Target: HicB family protein

Target sequence: MKSRNMMAALWEEGGGYVAACPELGVASCGRTPADALSNLKDAVDLYMENARALGFADDLEGALLARRKFASTFEVEG

Starting minibinder: SPSGGKMTPRERRALQYLAVLARLSPDAAEERKRIVARAKAEPNGEVREILLEFAERVYEEASEEKKPVLQELIDLLKQ

Co-folded model of the target and the binder:
């Protein structure tokens, strides 16, 4: 089985943490960043399992093919 | 493969909801209700209908341990 690195963005919200995977548009939360990330991993695993079971395996692979991945922040008015 | 593996934007959104909802523990009822309400509020009811179809199809193949959570989700979506 080939492992794959997925992106995660994490931020604090409402006394806890949110973790989101931008490649799949899935998010989870937790009391700590580590909990949020662990919950996100579980949700992503299930997303992939469900996508394959429902006949979307080819579309899933096309969306996740290895590419260079970058993260940044930027300033907005407000 | 129903559509040769190509996923529409609404199908993708339904899969996103399904992944989050199906992993919730049985005692996360308020969080489940909140997320289901968000899915029902999606425009024109299309995401809700697709999510229901996907949940029913996954239910048919699911282990006995996973069926109760999926049944609860199906029931909430039909309300």
């Amino acid at each position: 089985m080939k492992s794959r690195n997925m992106m995660a963005a994490l931020w604090e919200e409402g006394g806890g943490y949110v973790a989101a995977c931008p490649e799949l548009g899935v998010a989870s939360c937790g009391r700590t960043p580590a909990d949020a990330l662990s919950n996100l991993k579980d949700a992503v695993d299930l997303y992939m399992e469900n996508a394959r079971a429902l006949g979307f395996a080819d579309d899933l692979e096309g969306a996740l093919l290895a590419r260079r991945k970058f993260a940044s922040t930027f300033e907005v008015e407000g | 493969s129903p559509s040769g593996g190509k996923m529409t934007p609404r199908e993708r959104r339904a899969l996103q909801y399904l992944a989050v909802l199906a992993r919730l523990s049985p005692d996360a009822a308020e969080e489940r209700k909140r997320i289901v309400a968000r899915a029902k509020a999606e425009p024109n009811g299309e995401v809700r209908e697709i999510l229901l179809e996907f949940a029913e199809r996954v239910y048919e193949e699911a282990s006995e341990e996973k069926k109760p959570v999926l049944q609860e989700l199906i029931d909430l979506l039909k309300q």

Nothing was measured in the lab: every structure and every effect below is a computational prediction.

## Step 1: S3M

The binder's loop residue S3 only grazed target F56. With S3M, predicted affinity was essentially unchanged, and the starting design remained the current lead. The methionine found no steady contact, which suggested that this position lay at the fringe of the interface.

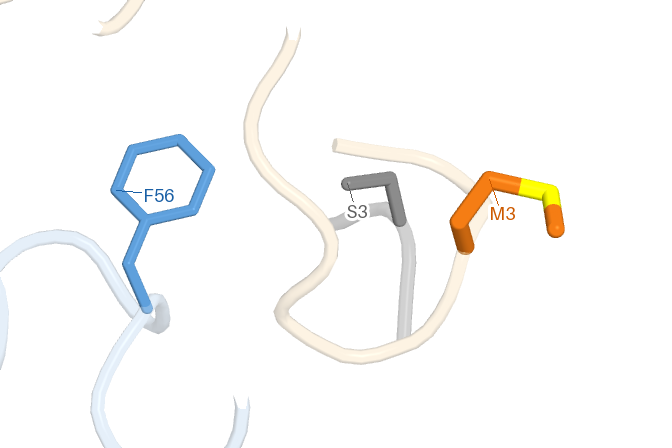
S3M beside target F56, with the old side chain in gray, the new one in orange and the target in blue. Dashes in these pictures mark polar contacts in a single prediction; some don't hold up in repeat predictions, and the text doesn't count them.

## Step 2: V20W

On binder helix 1, V20 made light contact with target A27. V20W left predicted affinity about level and was not kept. Despite its size, the tryptophan also just brushed A27, so it probably buried little extra surface, although binder R23 gained contact with target L46.

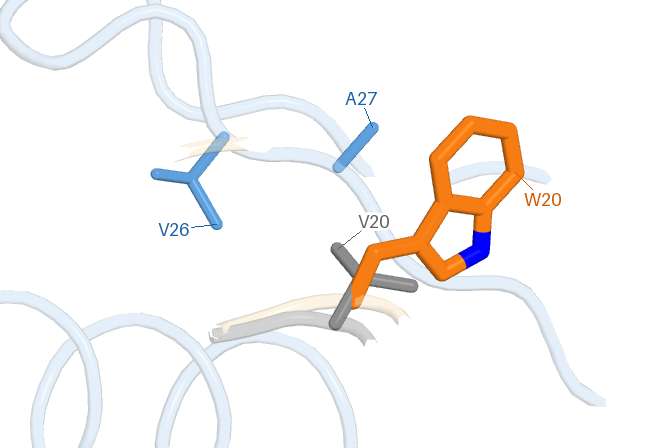
V20W with target V26 and A27.

## Step 3: V20L+K66R

Binder V20 skimmed target A27, while K66 on helix 4 formed a salt bridge with target E49. Predicted affinity increased with V20L+K66R, which became the current lead. L20 lightly touched target V26, A27, S28 and A43, R66 traded the salt bridge for packing against target L46, and binder R23 lost its contacts with target N39. Broader nonpolar contact may have helped, but neither mutation was tested alone.

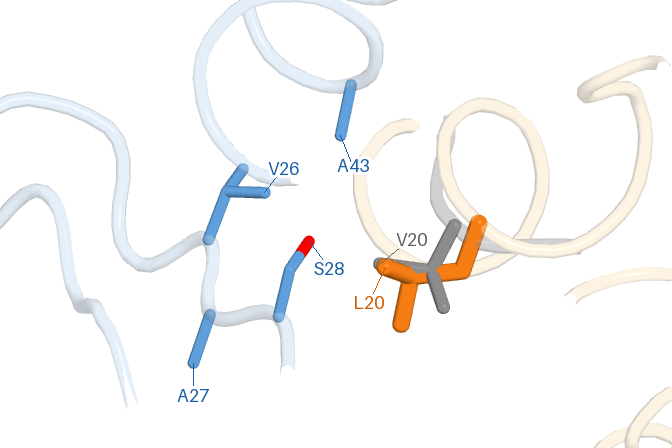
V20L with target V26, A27, S28 and A43.

## Step 4: L18R+R57V

L18 on binder helix 1 rested against target N50, and R57 on helix 3 packed against target L54 and hydrogen-bonded to its backbone. L18R+R57V decreased predicted affinity sharply and was dropped. The binder could no longer be placed reliably on the target. Valine cannot make a side-chain hydrogen bond, and arginine put a charge at a nonpolar position, so either could have contributed.

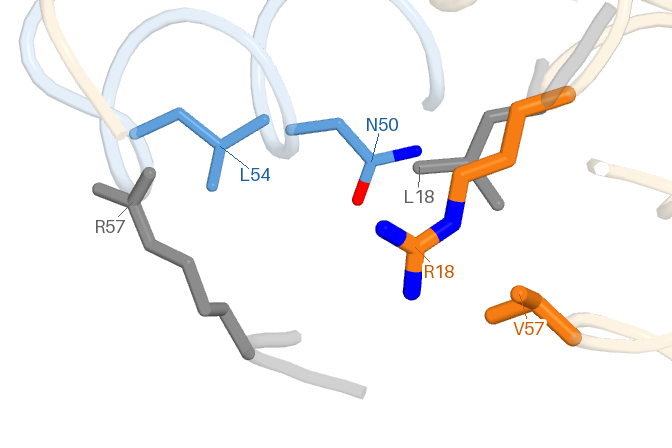
L18R+R57V with target N50 and L54.

## Step 5: L18S+R23F

In the current lead, binder L18 lay against target N50, and R23, further along helix 1, against target A43. A large decrease in predicted affinity followed L18S+R23F, and the pair was discarded. The modelled complex was too uncertain for its contacts to explain why.

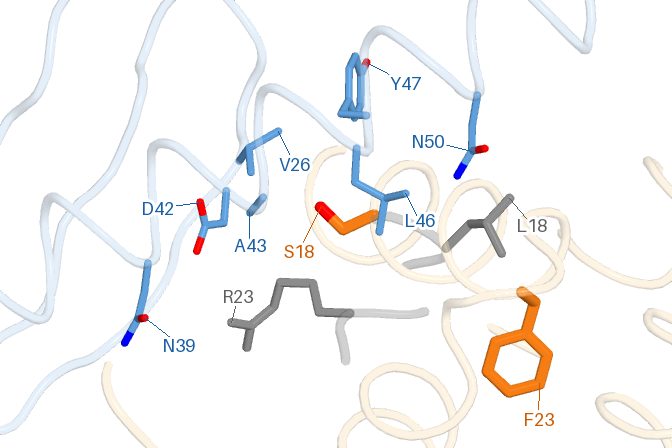
L18S+R23F among target residues including D42, A43, L46 and N50.

## Step 6: L18Y+V58S

Binder L18 and V58, on helices 1 and 3, both contacted target N50, and V58 also met target L54. Predicted affinity decreased steeply with L18Y+V58S, so the current lead stood. No dependable binding arrangement emerged. A bulky ring and a small polar group may have disturbed the way the two helices packed together at the target surface.

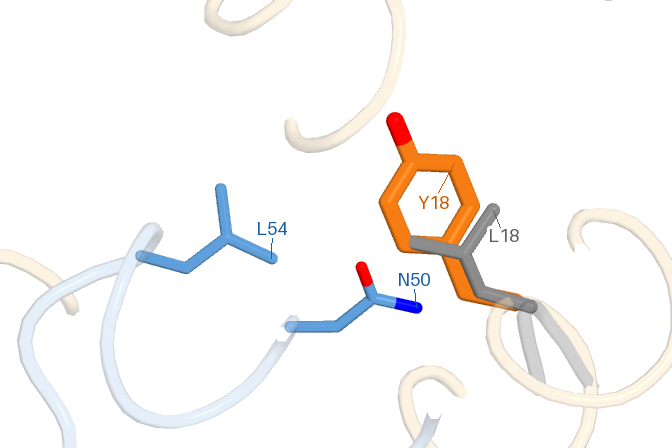
L18Y with target N50 and L54.

## Step 7: A19K+F54K

A19 on binder helix 1 sat against target Y47, and F54 on helix 3 against target L54 and F56. A19K+F54K greatly decreased predicted affinity and was not carried forward. The binder docked differently, with both lysines against target F56 and K54 hydrogen-bonded to the backbone of target G55. Long, charged side chains probably could not replace the nonpolar packing of the original arrangement.

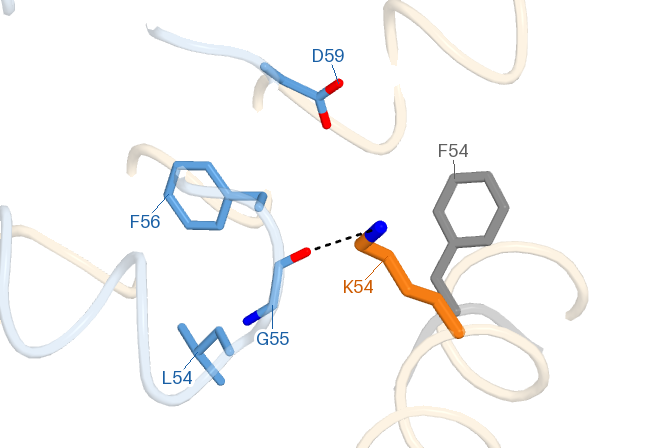
F54K with target L54, G55, F56 and D59, the old binder overlaid on the new pose.

## Step 8: A22Q

A22 on binder helix 1 only just reached target L46. A22Q increased predicted affinity and joined the current lead. The glutamine packed against L46 and hydrogen-bonded to target N50. Binder R23 also gained contact with L46, while binder R12 lost a salt bridge to target D59. Glutamine likely suited this mixed surface by offering methylene groups to the leucine and an amide to the asparagine.

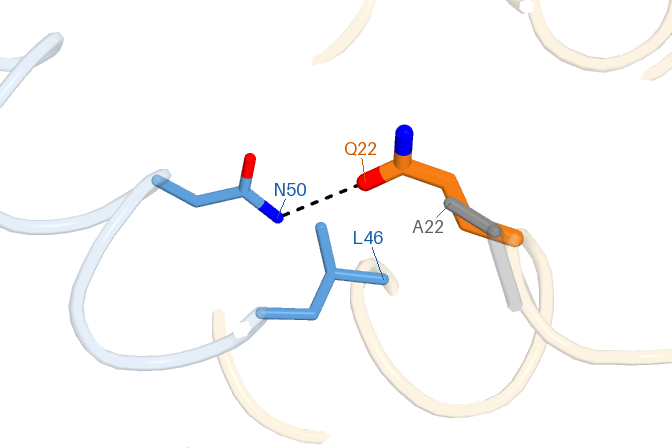
A22Q with target L46 and N50.

## Step 9: R23S

Binder R23 now lay across target D42, A43 and L46 and formed a salt bridge with D42. Predicted affinity held roughly steady with R23S, which was not adopted. Serine retained only the A43 contact. The arginine's extra interactions apparently added little, perhaps because ordering and desolvating a long, charged side chain offset their benefit.

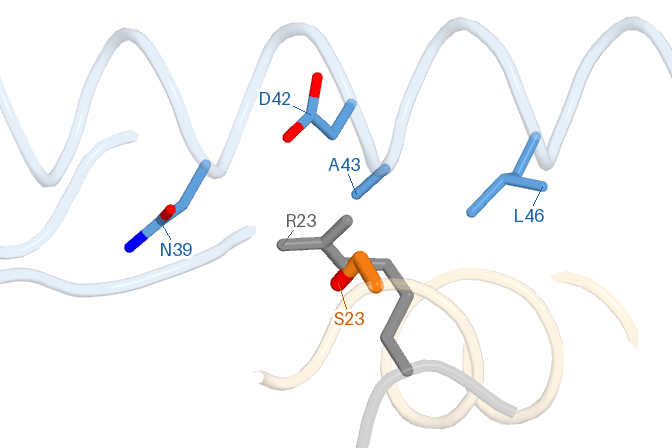
R23S with target N39, D42, A43 and L46.

## Step 10: L15F+E61D

L15 on binder helix 1 nestled among target Y47, N50, A51 and F56, while E61 on helix 3 grazed target A53. L15F+E61D brought a large decrease in predicted affinity and was set aside. F15 kept those neighbors and added target L54, and D61 still grazed A53. However, binder Q16 lost its hydrogen bond to the backbone of target L24 and its packing against G25 and Y47. The larger ring may have levered helix 1 out of place, though it was not tested separately.

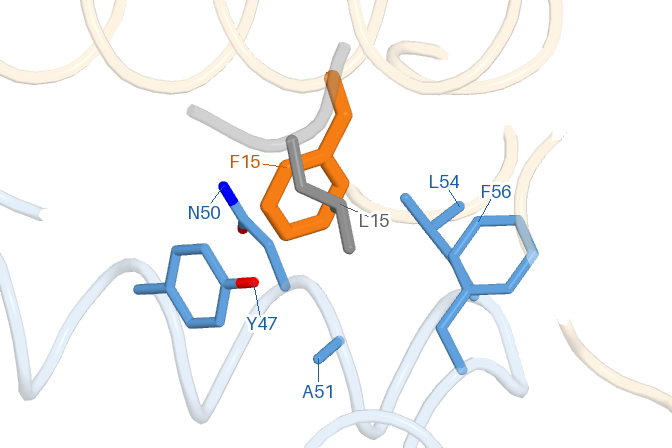
L15F with target Y47, N50, A51, L54 and F56.

## Step 11: L20W+F54M

Binder L20 had no consistent target contact in the current lead, whereas binder F54 leaned on target L54 and F56. With L20W+F54M, predicted affinity decreased strongly, and neither mutation was kept. W20 brushed target A27, M54 kept both neighbors, and binder R23 regained its contacts with target N39. These contacts did not explain the decrease, though methionine may have packed less well than an aromatic ring.

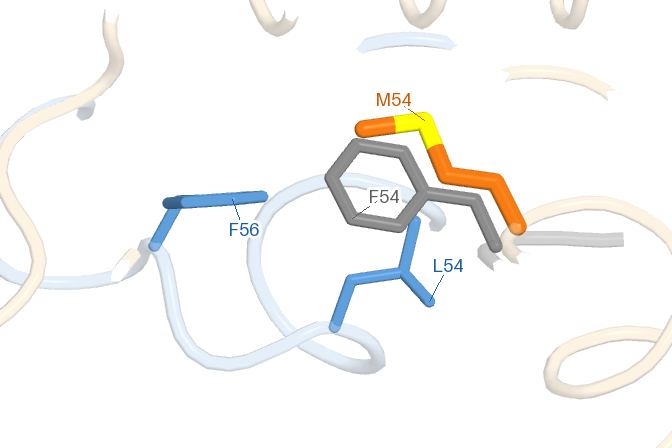
F54M with target L54 and F56.

## Step 12: R12E+R48A

R12 on binder helix 1 lightly touched target Y47 and D59, and R48 on helix 3 had no steady partner on the target. R12E+R48A made no appreciable difference to predicted affinity, so the current lead was retained. E12 grazed only Y47, and A48 stayed out of contact. Neither positive charge seemed important in this design.

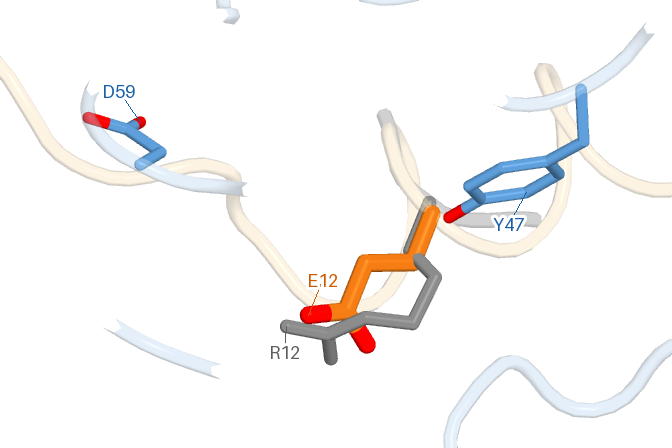
R12E with target Y47 and D59.

## Step 13: L18A+R23F

Binder L18 contacted target N50, while binder R23 spanned target D42, A43 and L46 and paired with the charge of D42. Predicted affinity decreased by a wide margin with L18A+R23F, which was dropped. A18 scarcely reached N50, F23 lay against target N39 and D42, and binder Q22 lost its packing against L46. Since serine had been tolerated at position 23, the missing salt bridge was a less likely cause than the shortening of L18 or a bulky ring beside polar residues.

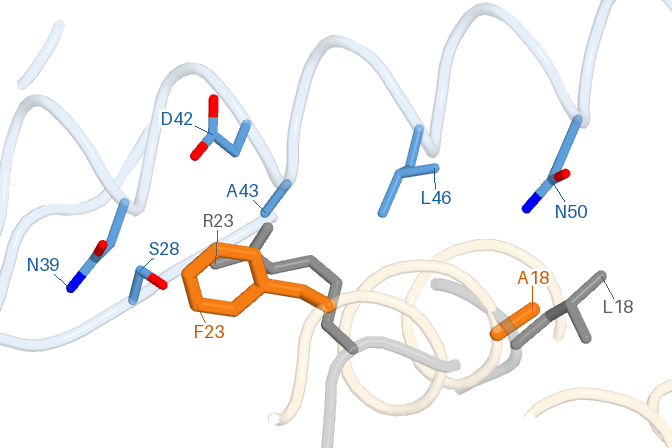
L18A+R23F among target residues including N39, D42, L46 and N50.

## Step 14: S3V+M7H

In the binder's N-terminal loop, S3 skimmed target F56, and M7 packed against target F56 and D59. S3V+M7H decreased predicted affinity and was not retained. V3 grazed D59, H7 met target F56 and L60, and binder Q16 lost its packing against target Y47. Position 3 had tolerated methionine, so replacing the flexible, nonpolar M7 was the likelier cause.

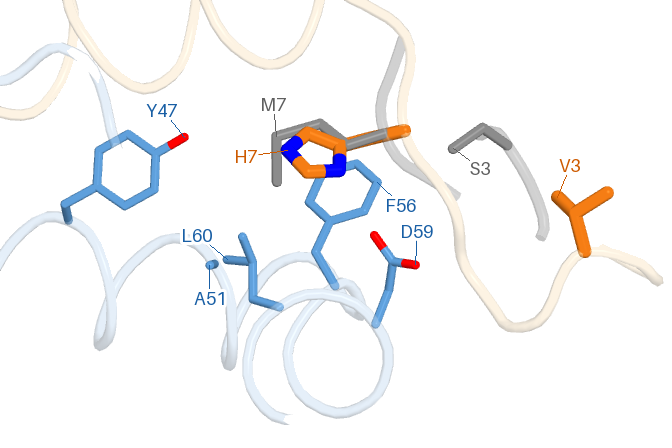
S3V+M7H with target Y47, A51, F56, D59 and L60.

## Step 15: K6N+F54A

K6 in the binder's loop brushed target F56 and D59, and binder F54 covered target L54 and F56. Predicted affinity decreased with K6N+F54A, leaving the current lead in place. N6 grazed only D59, A54 reached only L54, and binder L15 exchanged its contact with target N50 for one with L54. Losing the ring against F56 plausibly mattered more than the peripheral lysine.

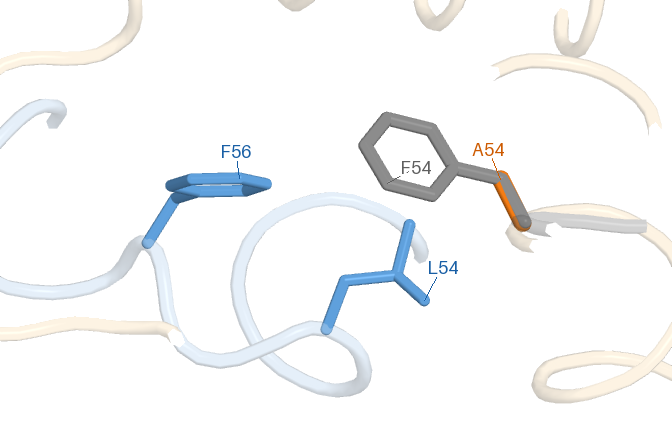
F54A with target L54 and F56.

## Step 16: L20W+R23S

Binder L20 lacked a steady target contact, while R23, one helical turn away, held its salt bridge to target D42 and packed against D42, A43 and L46. L20W+R23S increased predicted affinity and became the current lead. W20 lay along the target strand at A27, S28 and C29, and S23 hydrogen-bonded to S28 while touching D42 and A43. Binder Q16, A19 and V58 gained contacts with target V26, A43 and N50, respectively, although binder L18 lost its packing against N50.

Serine alone had been neutral, and tryptophan had only brushed the strand whenever R23 was present. The mutations therefore seemed to cooperate, with the smaller residue perhaps letting the ring settle onto the strand.

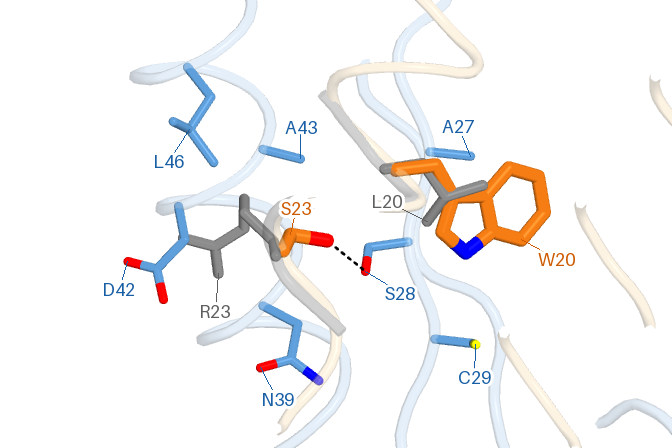
L20W+R23S with target residues including A27, S28, C29 and D42, the old binder overlaid on the new pose.

## Step 17: W20V+S23H

Binder W20 covered target A27, S28 and C29, and binder S23 hydrogen-bonded to S28 and contacted target D42 and A43. A decrease in predicted affinity followed W20V+S23H, and the pair was discarded. V20 only grazed target V26 and A27, while H23 kept the S28 hydrogen bond and met target N39 and A43. Binder Q16 and A19 lost their newly gained contacts, and L18 returned to target N50. The hydrogen bond apparently could not make up for the looser fit along the strand.

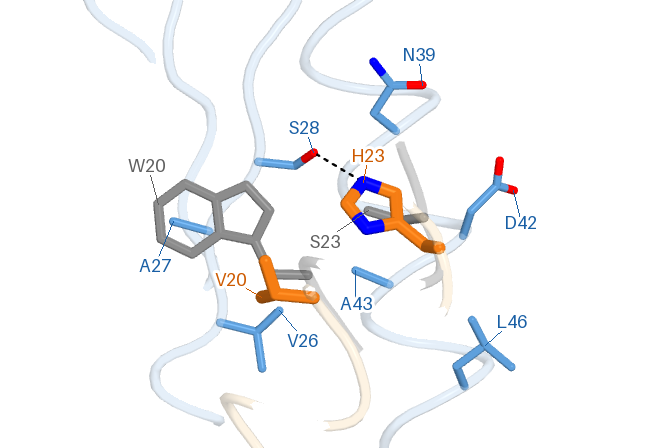
W20V+S23H among target residues including V26, A27, S28, N39 and A43.

## Final design

The best design came from step 16. It carried V20W+A22Q+R23S+K66R relative to the start, with a large increase in predicted affinity and a confidently modelled interface.

Final sequence: SPSGGKMTPRERRALQYLAWLQSLSPDAAEERKRIVARAKAEPNGEVREILLEFAERVYEEASEERKPVLQELIDLLKQ

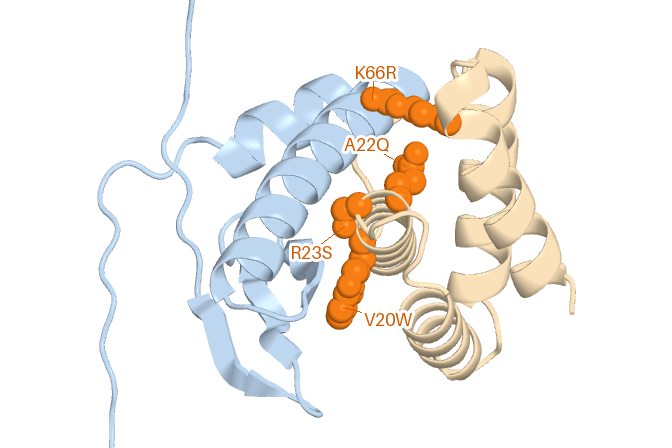
The final complex, with the target in pale blue, the binder in pale orange and the side chains that differ from the start as orange spheres.

## What the predictions favored

The predictions favored a nonpolar core, with binder M7, L15, A19, F54 and V58 covering the target patch formed by Y47, A51, L54 and F56. Around it, binder Q16 hydrogen-bonded to the backbone of target L24 and G25. Binder R12 and R66 ended in salt bridges with target D59 and E49, though neither bridge was shown to be necessary.

Designs fared worse when they enlarged binder L15, put histidine at 7 or lysine at 19, or replaced F54 or L18. All of these changes came paired with another mutation, so the blame remained an inference. L18 no longer packed against the target in the final design and may instead have supported the binder's fold.

The clearest preferences lay on binder helix 1: glutamine at 22 to reach both target L46 and N50, and tryptophan at 20 to cover the target strand from A27 to C29. That ring was favored only alongside a small, hydrogen-bonding serine at 23, so the predictions supported choosing those two positions together and avoiding bulk at both at once.